# Substitutions in a minibinder against L-rhamnose mutarotase

The surface that this binder covers on bacterial L-rhamnose mutarotase combines a helical region bearing charged side chains with a long loop that exposes nonpolar residues and backbone groups. The binder has 82 residues and meets this surface with its fourth and fifth helices.

Target sequence: MPSYAWVLGVRPGYEDEYRRRHDELWPEMADCLRAAGIRNYHIFRHGLTLFGYFETDDLEATITALREDPVNRRWSDYMADIMQVDLDPRTGFPFLLPRQWSLD

Starting binder: ESLREFVRREYRDVETLEEAVAARRRIAERIAGAPDAELSDPSNDTFLWLIERFYRLAENNRDDPAASRRALRNLREFLELN

Modelled complex:
């Protein structure tokens, strides 16, 4: 299953709030992520920088599903006030990082 | 002029948050007058949400002009691509 990564920022002072919101992830948002085909989703933080890793068999289908799902829209709007993000104008999704290396 | 064409035209030359606020106000007026069929089209719903998302990034970064302008550049580029 292909893997992808992104990097985003959290606004200064909101590191704990970012963690709390994910600890309390809406059940319907978890359902949304799974329905979009996402597996093995992990988020790591260093300072104000967040690193996300996820797997999906069809990236374009995943991005399309997330953009069109009202639950993901509400989650994105909810998170926006504590995030510092750049969105890829091609997709409206965070920029994905170029793969540098992998090992099976 | 379709809703998408109107939105593209309003944001095409927007470079500052002040200009974006004005454009967004005119878009809101256009939406208020739009036919129900146009507003119920799911592709328009997704399009408007994405445009608003870029706008909100610019607005939320009003105290960081470089970040705000970057959000508006991405908004214009999104409109060129979609």
């Amino acid at each position: 299953m292909p893997s992808y990564a992104w990097v985003l920022g959290v606004r200064p002072g909101y590191e704990d709030e970012y963690r709390r919101r994910h600890d309390e992830l809406w059940p319907e948002m978890a359902d949304c992520l799974r329905a979009a085909g996402i597996r093995n989703y992990h988020i790591f933080r260093h300072g104000l920088t967040l690193f996300g890793y996820f797997e999906t068999d069809d990236l374009e289908a995943t991005i399309t599903a997330l953009r069109e799902d009202p639950v993901n829209r509400r989650w994105s709007d909810y998170m926006a006030d504590i995030m510092q993000v750049d969105l890829d104008p091609r997709t409206g999704f965070p920029f994905l990082l170029p793969r540098q290396w992998s090992l099976d | 002029e379709s809703l998408r064409e109107f939105v593209r035209r309003e944001y095409r030359d927007v470079e500052t948050l002040e200009e974006a606020v004005a454009a967004r106000r005119r878009i809101a007026e256009r939406i208020a007058g739009a036919p129900d069929a146009e507003l119920s089209d799911p592709s328009n719903d997704t399009f408007l949400w994405l445009i608003e998302r870029f706008y909100r990034l610019a607005e939320n970064n009003r105290d960081d002009p470089a970040a705000s302008r970057r959000a508006l550049r991405n908004l214009r580029e999104f409109l060129e691509l979609n």

All structures and effects on binding described here are computed predictions, not measurements. Each mutant is made from, and compared with, the incumbent, the best design up to that point.

## Helix 5 and the target loop

F78R replaces a binder phenylalanine that rests against target P89. The substitution is predicted to be neutral for binding and is not kept. The arginine still touches P89 and hydrogen-bonds to the backbone of target P89 and R90, which may just offset the loss of the ring.

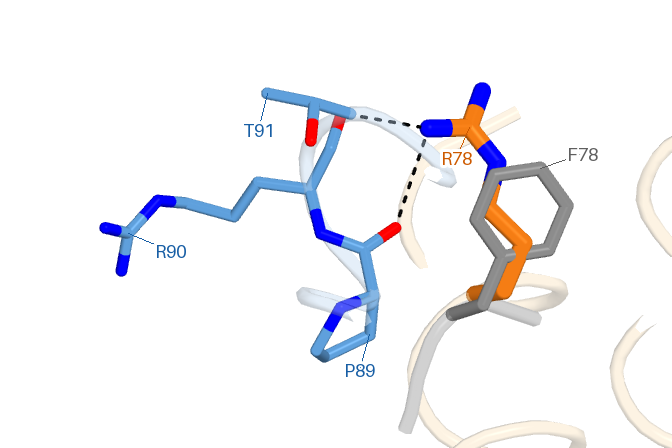
F78R near target P89, R90 and T91, with the old side chain in gray, the new one in orange and target residues in blue. Throughout, dashed lines are the polar contacts of just the one model drawn; the description keeps to bonds found in a majority of the models.

A71R lengthens a binder alanine that makes no consistent contact with the target. According to the prediction, this mutant binds better, and it becomes the incumbent. The arginine lies along target Q84, V85 and D86, hydrogen-bonding to the V85 backbone and forming a salt bridge with D86. Binder N60 also gains contacts with target D81 and the M83 backbone. The added reach plausibly secures more of the loop.

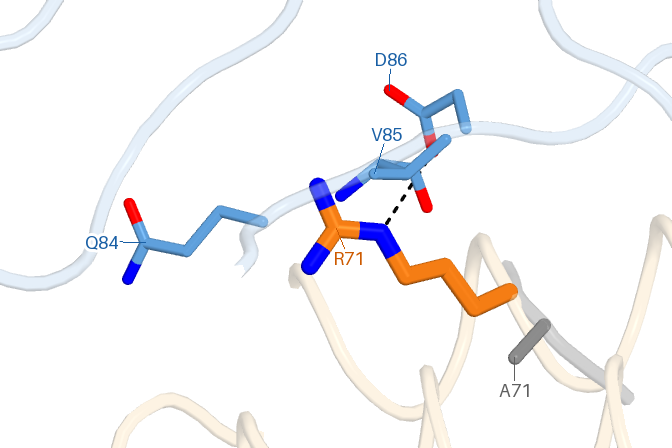
A71R with target Q84, V85 and D86.

## Charged residues on either side of the site

L50R puts a positive charge on helix 4, where the binder leucine touches target R67. The sequence containing L50R is predicted to bind more loosely and is discarded. The new arginine contacts R67 and hydrogen-bonds to the backbone of target T91, but repulsion between the two arginines probably outweighs that bond.

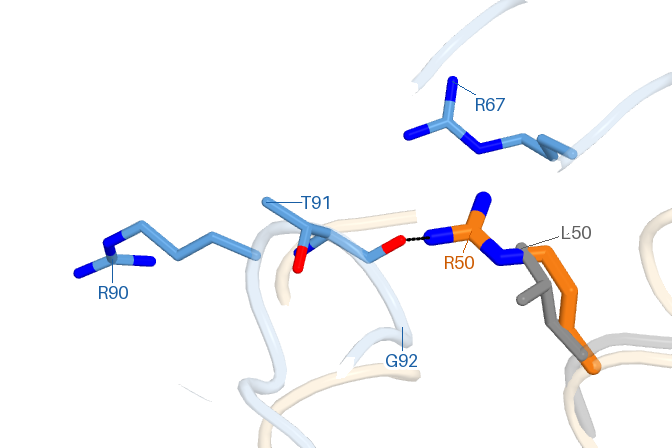
L50R with target R67, R90, T91 and G92.

L50E replaces the same leucine, beside target R67, with a negatively charged residue. Relative to the incumbent, it is predicted to strongly disfavor complex formation, so leucine stays. The mutant cannot be placed reliably on the target, leaving no contacts to explain the loss. An opposite charge alone is apparently not enough.

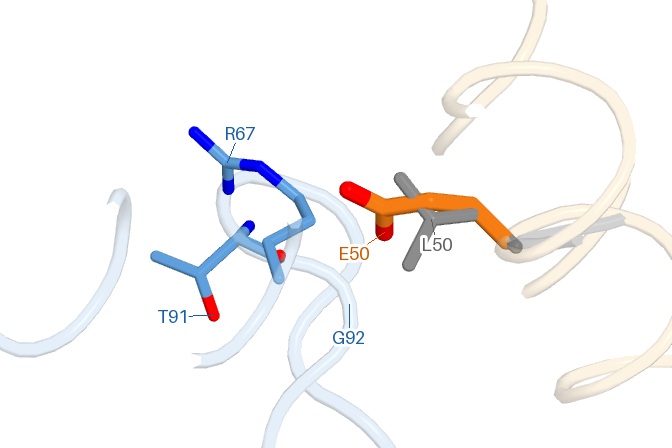
L50E laid onto the incumbent's pose, with target R67, T91 and G92.

R71K keeps the charge of the binder arginine that engages target Q84, V85 and D86. It comes out as a loss for predicted binding, and arginine is retained. Lysine preserves the salt bridge and backbone hydrogen bond but no longer nestles against these residues. Binder N60 loses its contacts with target D81 and M83, although binder N61 gains a hydrogen bond to target Q84. In this background, close fit may matter beyond charge.

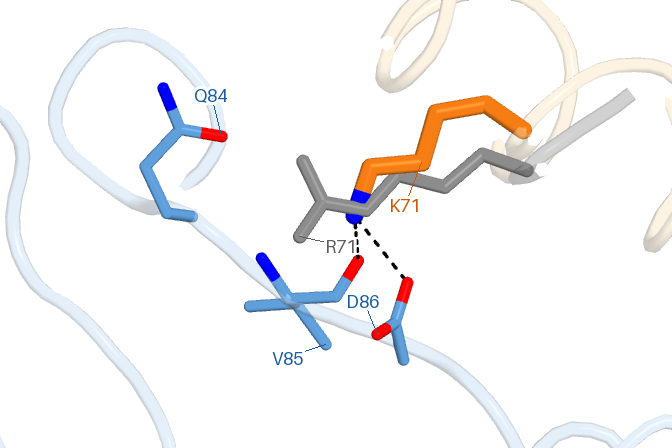
R71K with target Q84, V85 and D86.

## The contact face of helix 4

W49F shrinks a binder tryptophan that lies against target R73 and S76 and hydrogen-bonds to target D77. According to the prediction, the mutant binds worse than the incumbent, and it is dropped. Phenylalanine still touches R73 and S76 but has no ring NH to offer D77, the likely cause. Elsewhere, binder R53 meets target S76, while binder R71 sits less closely against target D86.

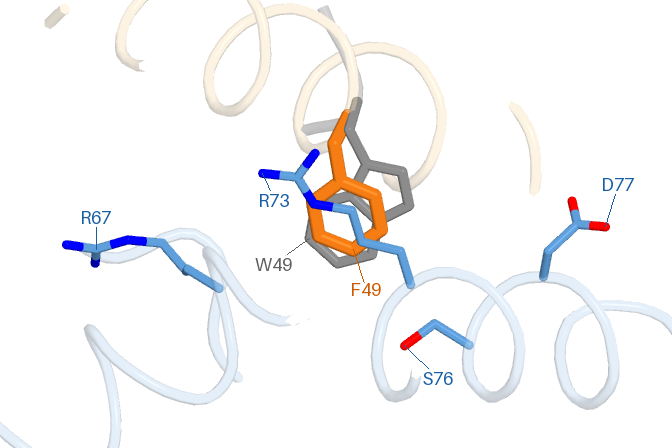
W49F with target R67, R73, S76 and D77.

L57Y enlarges a binder leucine seated among target A80, V85 and L87. The sequence containing L57Y is predicted to bind more tightly, making L57Y/A71R the incumbent. Tyrosine keeps these partners and also reaches target M83. Fuller coverage of this hydrophobic patch probably outweighs the packing lost between binder N60 and target D81, and between binder R71 and target D86.

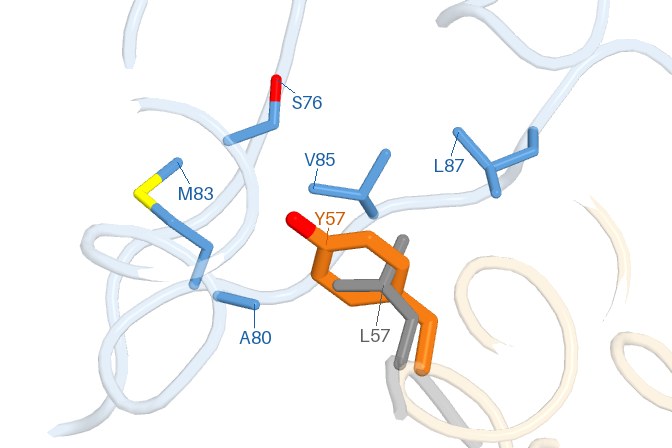
L57Y with target S76, A80, M83, V85 and L87.

W49F recurs in the new background, again removing the tryptophan that meets target R73, S76 and D77. Relative to the incumbent, it is predicted to disfavor complex formation sharply and is rejected. No dependable binding arrangement emerges, so the larger penalty is unexplained, but both backgrounds favor tryptophan.

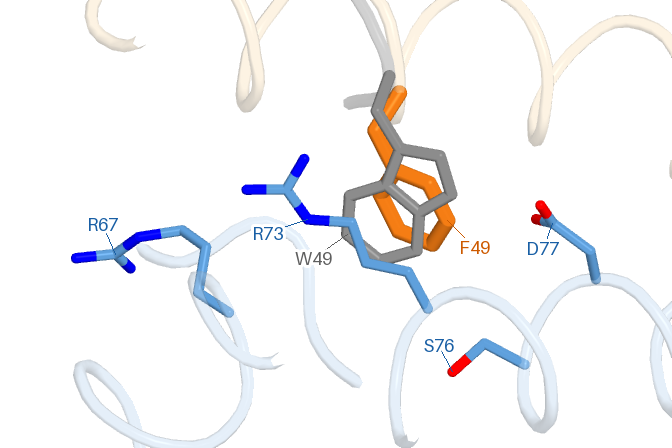
W49F laid onto the incumbent's pose, with target R67, R73, S76 and D77.

L50A trims the binder leucine touching target R67 to a methyl group. The computed result is a large loss for binding, and the incumbent stands. The modelled complex is too uncertain to yield contacts, though alanine may simply be too short to engage R67.

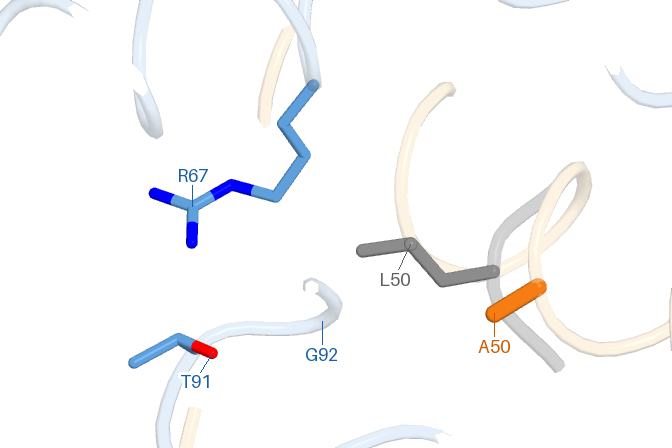
L50A with target R67, T91 and G92.

N60M removes a binder amide that hydrogen-bonds to the backbone of target A80 and M83. According to the prediction, the mutant binds about as well as the incumbent, and it is not adopted. Methionine instead leans on target R11, A80 and D81. Binder L50 gains contact with target G92, and binder R71 loses its packing against target V85. The trade of hydrogen bonds for surface contact appears roughly even.

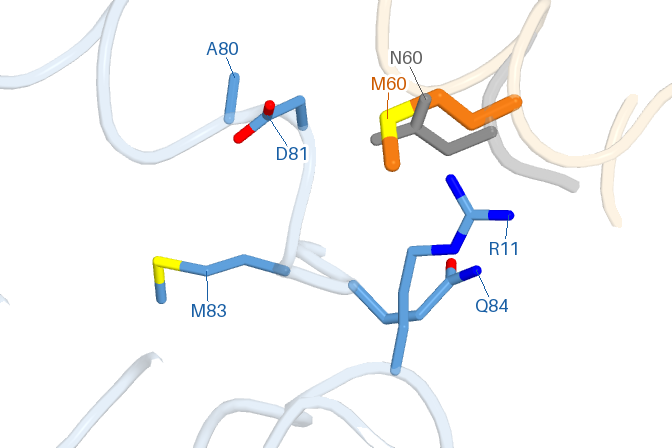
N60M with target R11, A80, D81, M83 and Q84.

L50D substitutes a short acidic side chain for the binder leucine against target R67. The sequence containing L50D is expected to bind with essentially unchanged tightness, so leucine remains. Aspartate forms a salt bridge with R67, perhaps compensating as binder T46 loses touch with that arginine and binder N74 loses a hydrogen bond to the target L87 backbone. The contacts do not explain why glutamate fares so much worse, and both side-chain length and background differ between the two mutants.

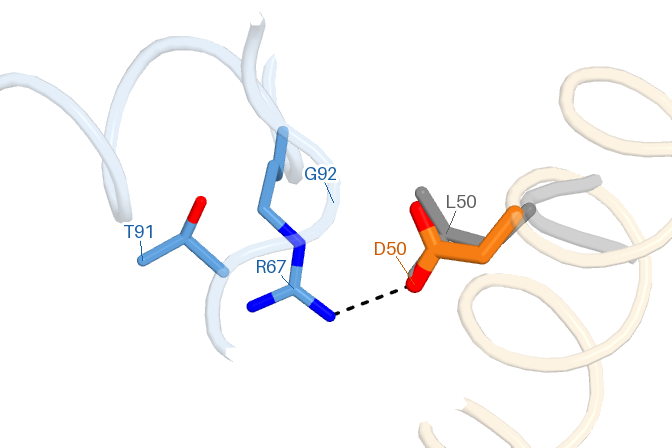
L50D with target R67, T91 and G92.

T46Q replaces a binder threonine that touches target R67 and R73 and hydrogen-bonds to the latter. In the model, it seems to leave complex formation unaffected, and it is not kept. Glutamine retains only the R67 contact, suggesting that this position's bond to R73 is dispensable.

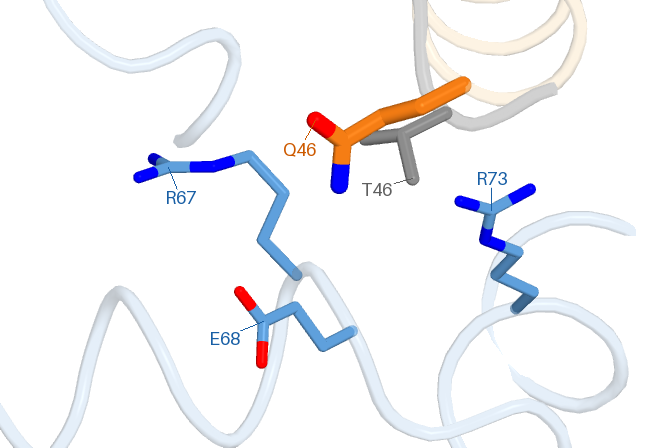
T46Q with target R67, E68 and R73.

## Polar positions along the loop

E77R reverses the charge of a binder glutamate on helix 5 that touches target P89. The substitution rates as neutral for predicted binding and is set aside. Arginine makes the same contact, while binder N74 loses its hydrogen bond to the target L87 backbone. The proline probably needs only the nonpolar stem that both side chains provide.

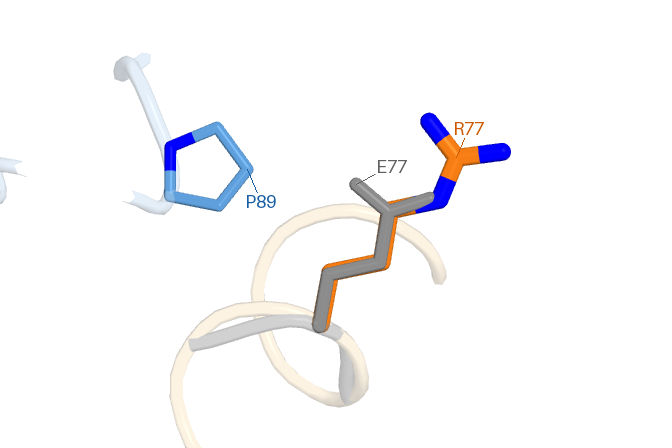
E77R with target P89.

R71T shortens the binder arginine, which now touches target V85, hydrogen-bonds to its backbone and to target Q84, and pairs with target D86. According to the prediction, the mutant binds much like the incumbent, which keeps its arginine. Threonine makes no lasting target contact, while binder W49 gains one with target F93. Given the earlier penalty for lysine, the contacts do not account for this tolerance. Binder Y57, acquired since, may make position 71 less important.

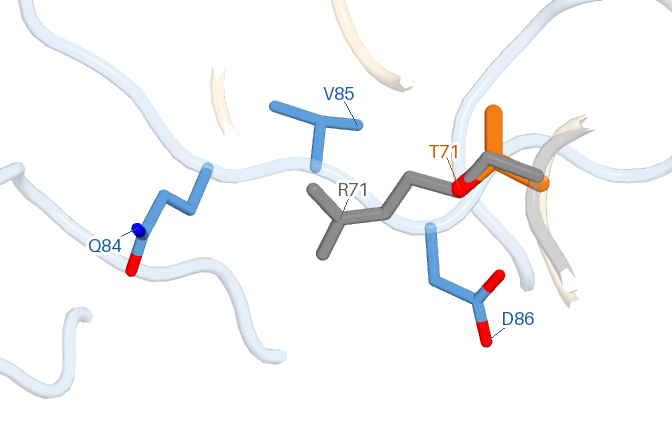
R71T with target Q84, V85 and D86.

## Helix 4 at and beyond the rim

N60L places a nonpolar side chain of similar size where the binder asparagine bonds to the backbone of target A80 and M83. The sequence containing L60L is predicted to bind about as tightly as the incumbent and is not carried forward. Leucine rests on target A80 and D81, and its backbone hydrogen-bonds to target R11. As with methionine, new contacts seem to balance those lost.

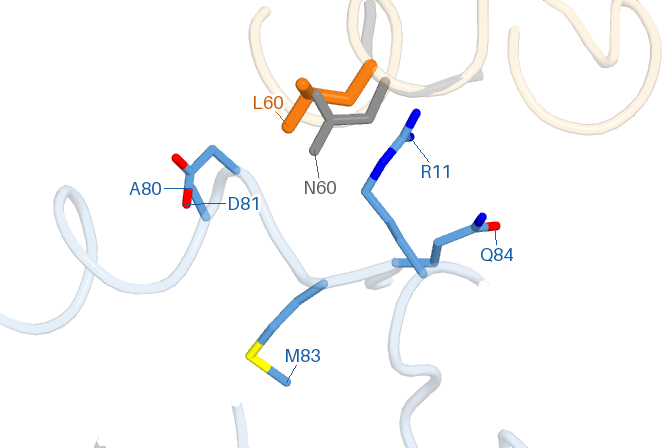
N60L with target R11, A80, D81, M83 and Q84.

I51M exchanges a branched binder isoleucine, which has no persistent target contact, for a more flexible side chain. Relative to the incumbent, it is predicted to favor complex formation and is adopted. Methionine also lacks a regular partner on the target, so contacts do not explain the gain. An effect on the binder's internal packing is one possibility.

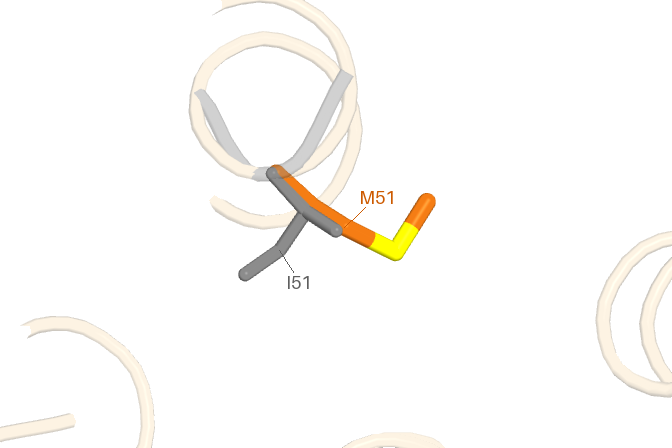
I51M, with no target residue close enough to be drawn.

## The interface as a whole

The best design is I51M/L57Y/A71R, which is predicted to bind far better than the starting binder and has a confidently modelled interface.

Final binder: ESLREFVRREYRDVETLEEAVAARRRIAERIAGAPDAELSDPSNDTFLWLMERFYRYAENNRDDPAASRRRLRNLREFLELN

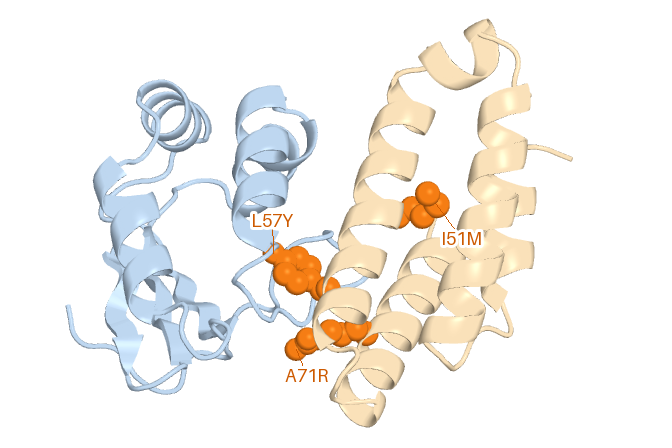
The final complex, with the target in pale blue, the binder in pale orange and the I51M/L57Y/A71R side chains as orange spheres.

The predictions favor an interface carried largely by helix 4. Against the target's helical region, binder W49 supplies a broad ring and a hydrogen bond to target D77, while binder D45 and R56 pair with target R73 and D77, respectively. Against the loop, binder R53 and F54 cover target L87 and G92, and tyrosine at binder position 57 suits the patch of target A80, M83, V85 and L87 better than leucine does. Away from direct contact, methionine is preferred to isoleucine at binder position 51.

On helix 5, binder R70 and R71 pair with target D86, and binder N74, E77, F78 and L81 surround target P89. Arginine at binder position 71 is favored over alanine and lysine, although threonine matches it once Y57 is present. Binder positions 46, 60, 77 and 78 tolerate the substitutions tried without predicted gain.

Binder position 50, facing target R67, is more selective and accepts leucine or aspartate. The predictions argue against arginine, glutamate or alanine there, and against reducing binder W49 to phenylalanine.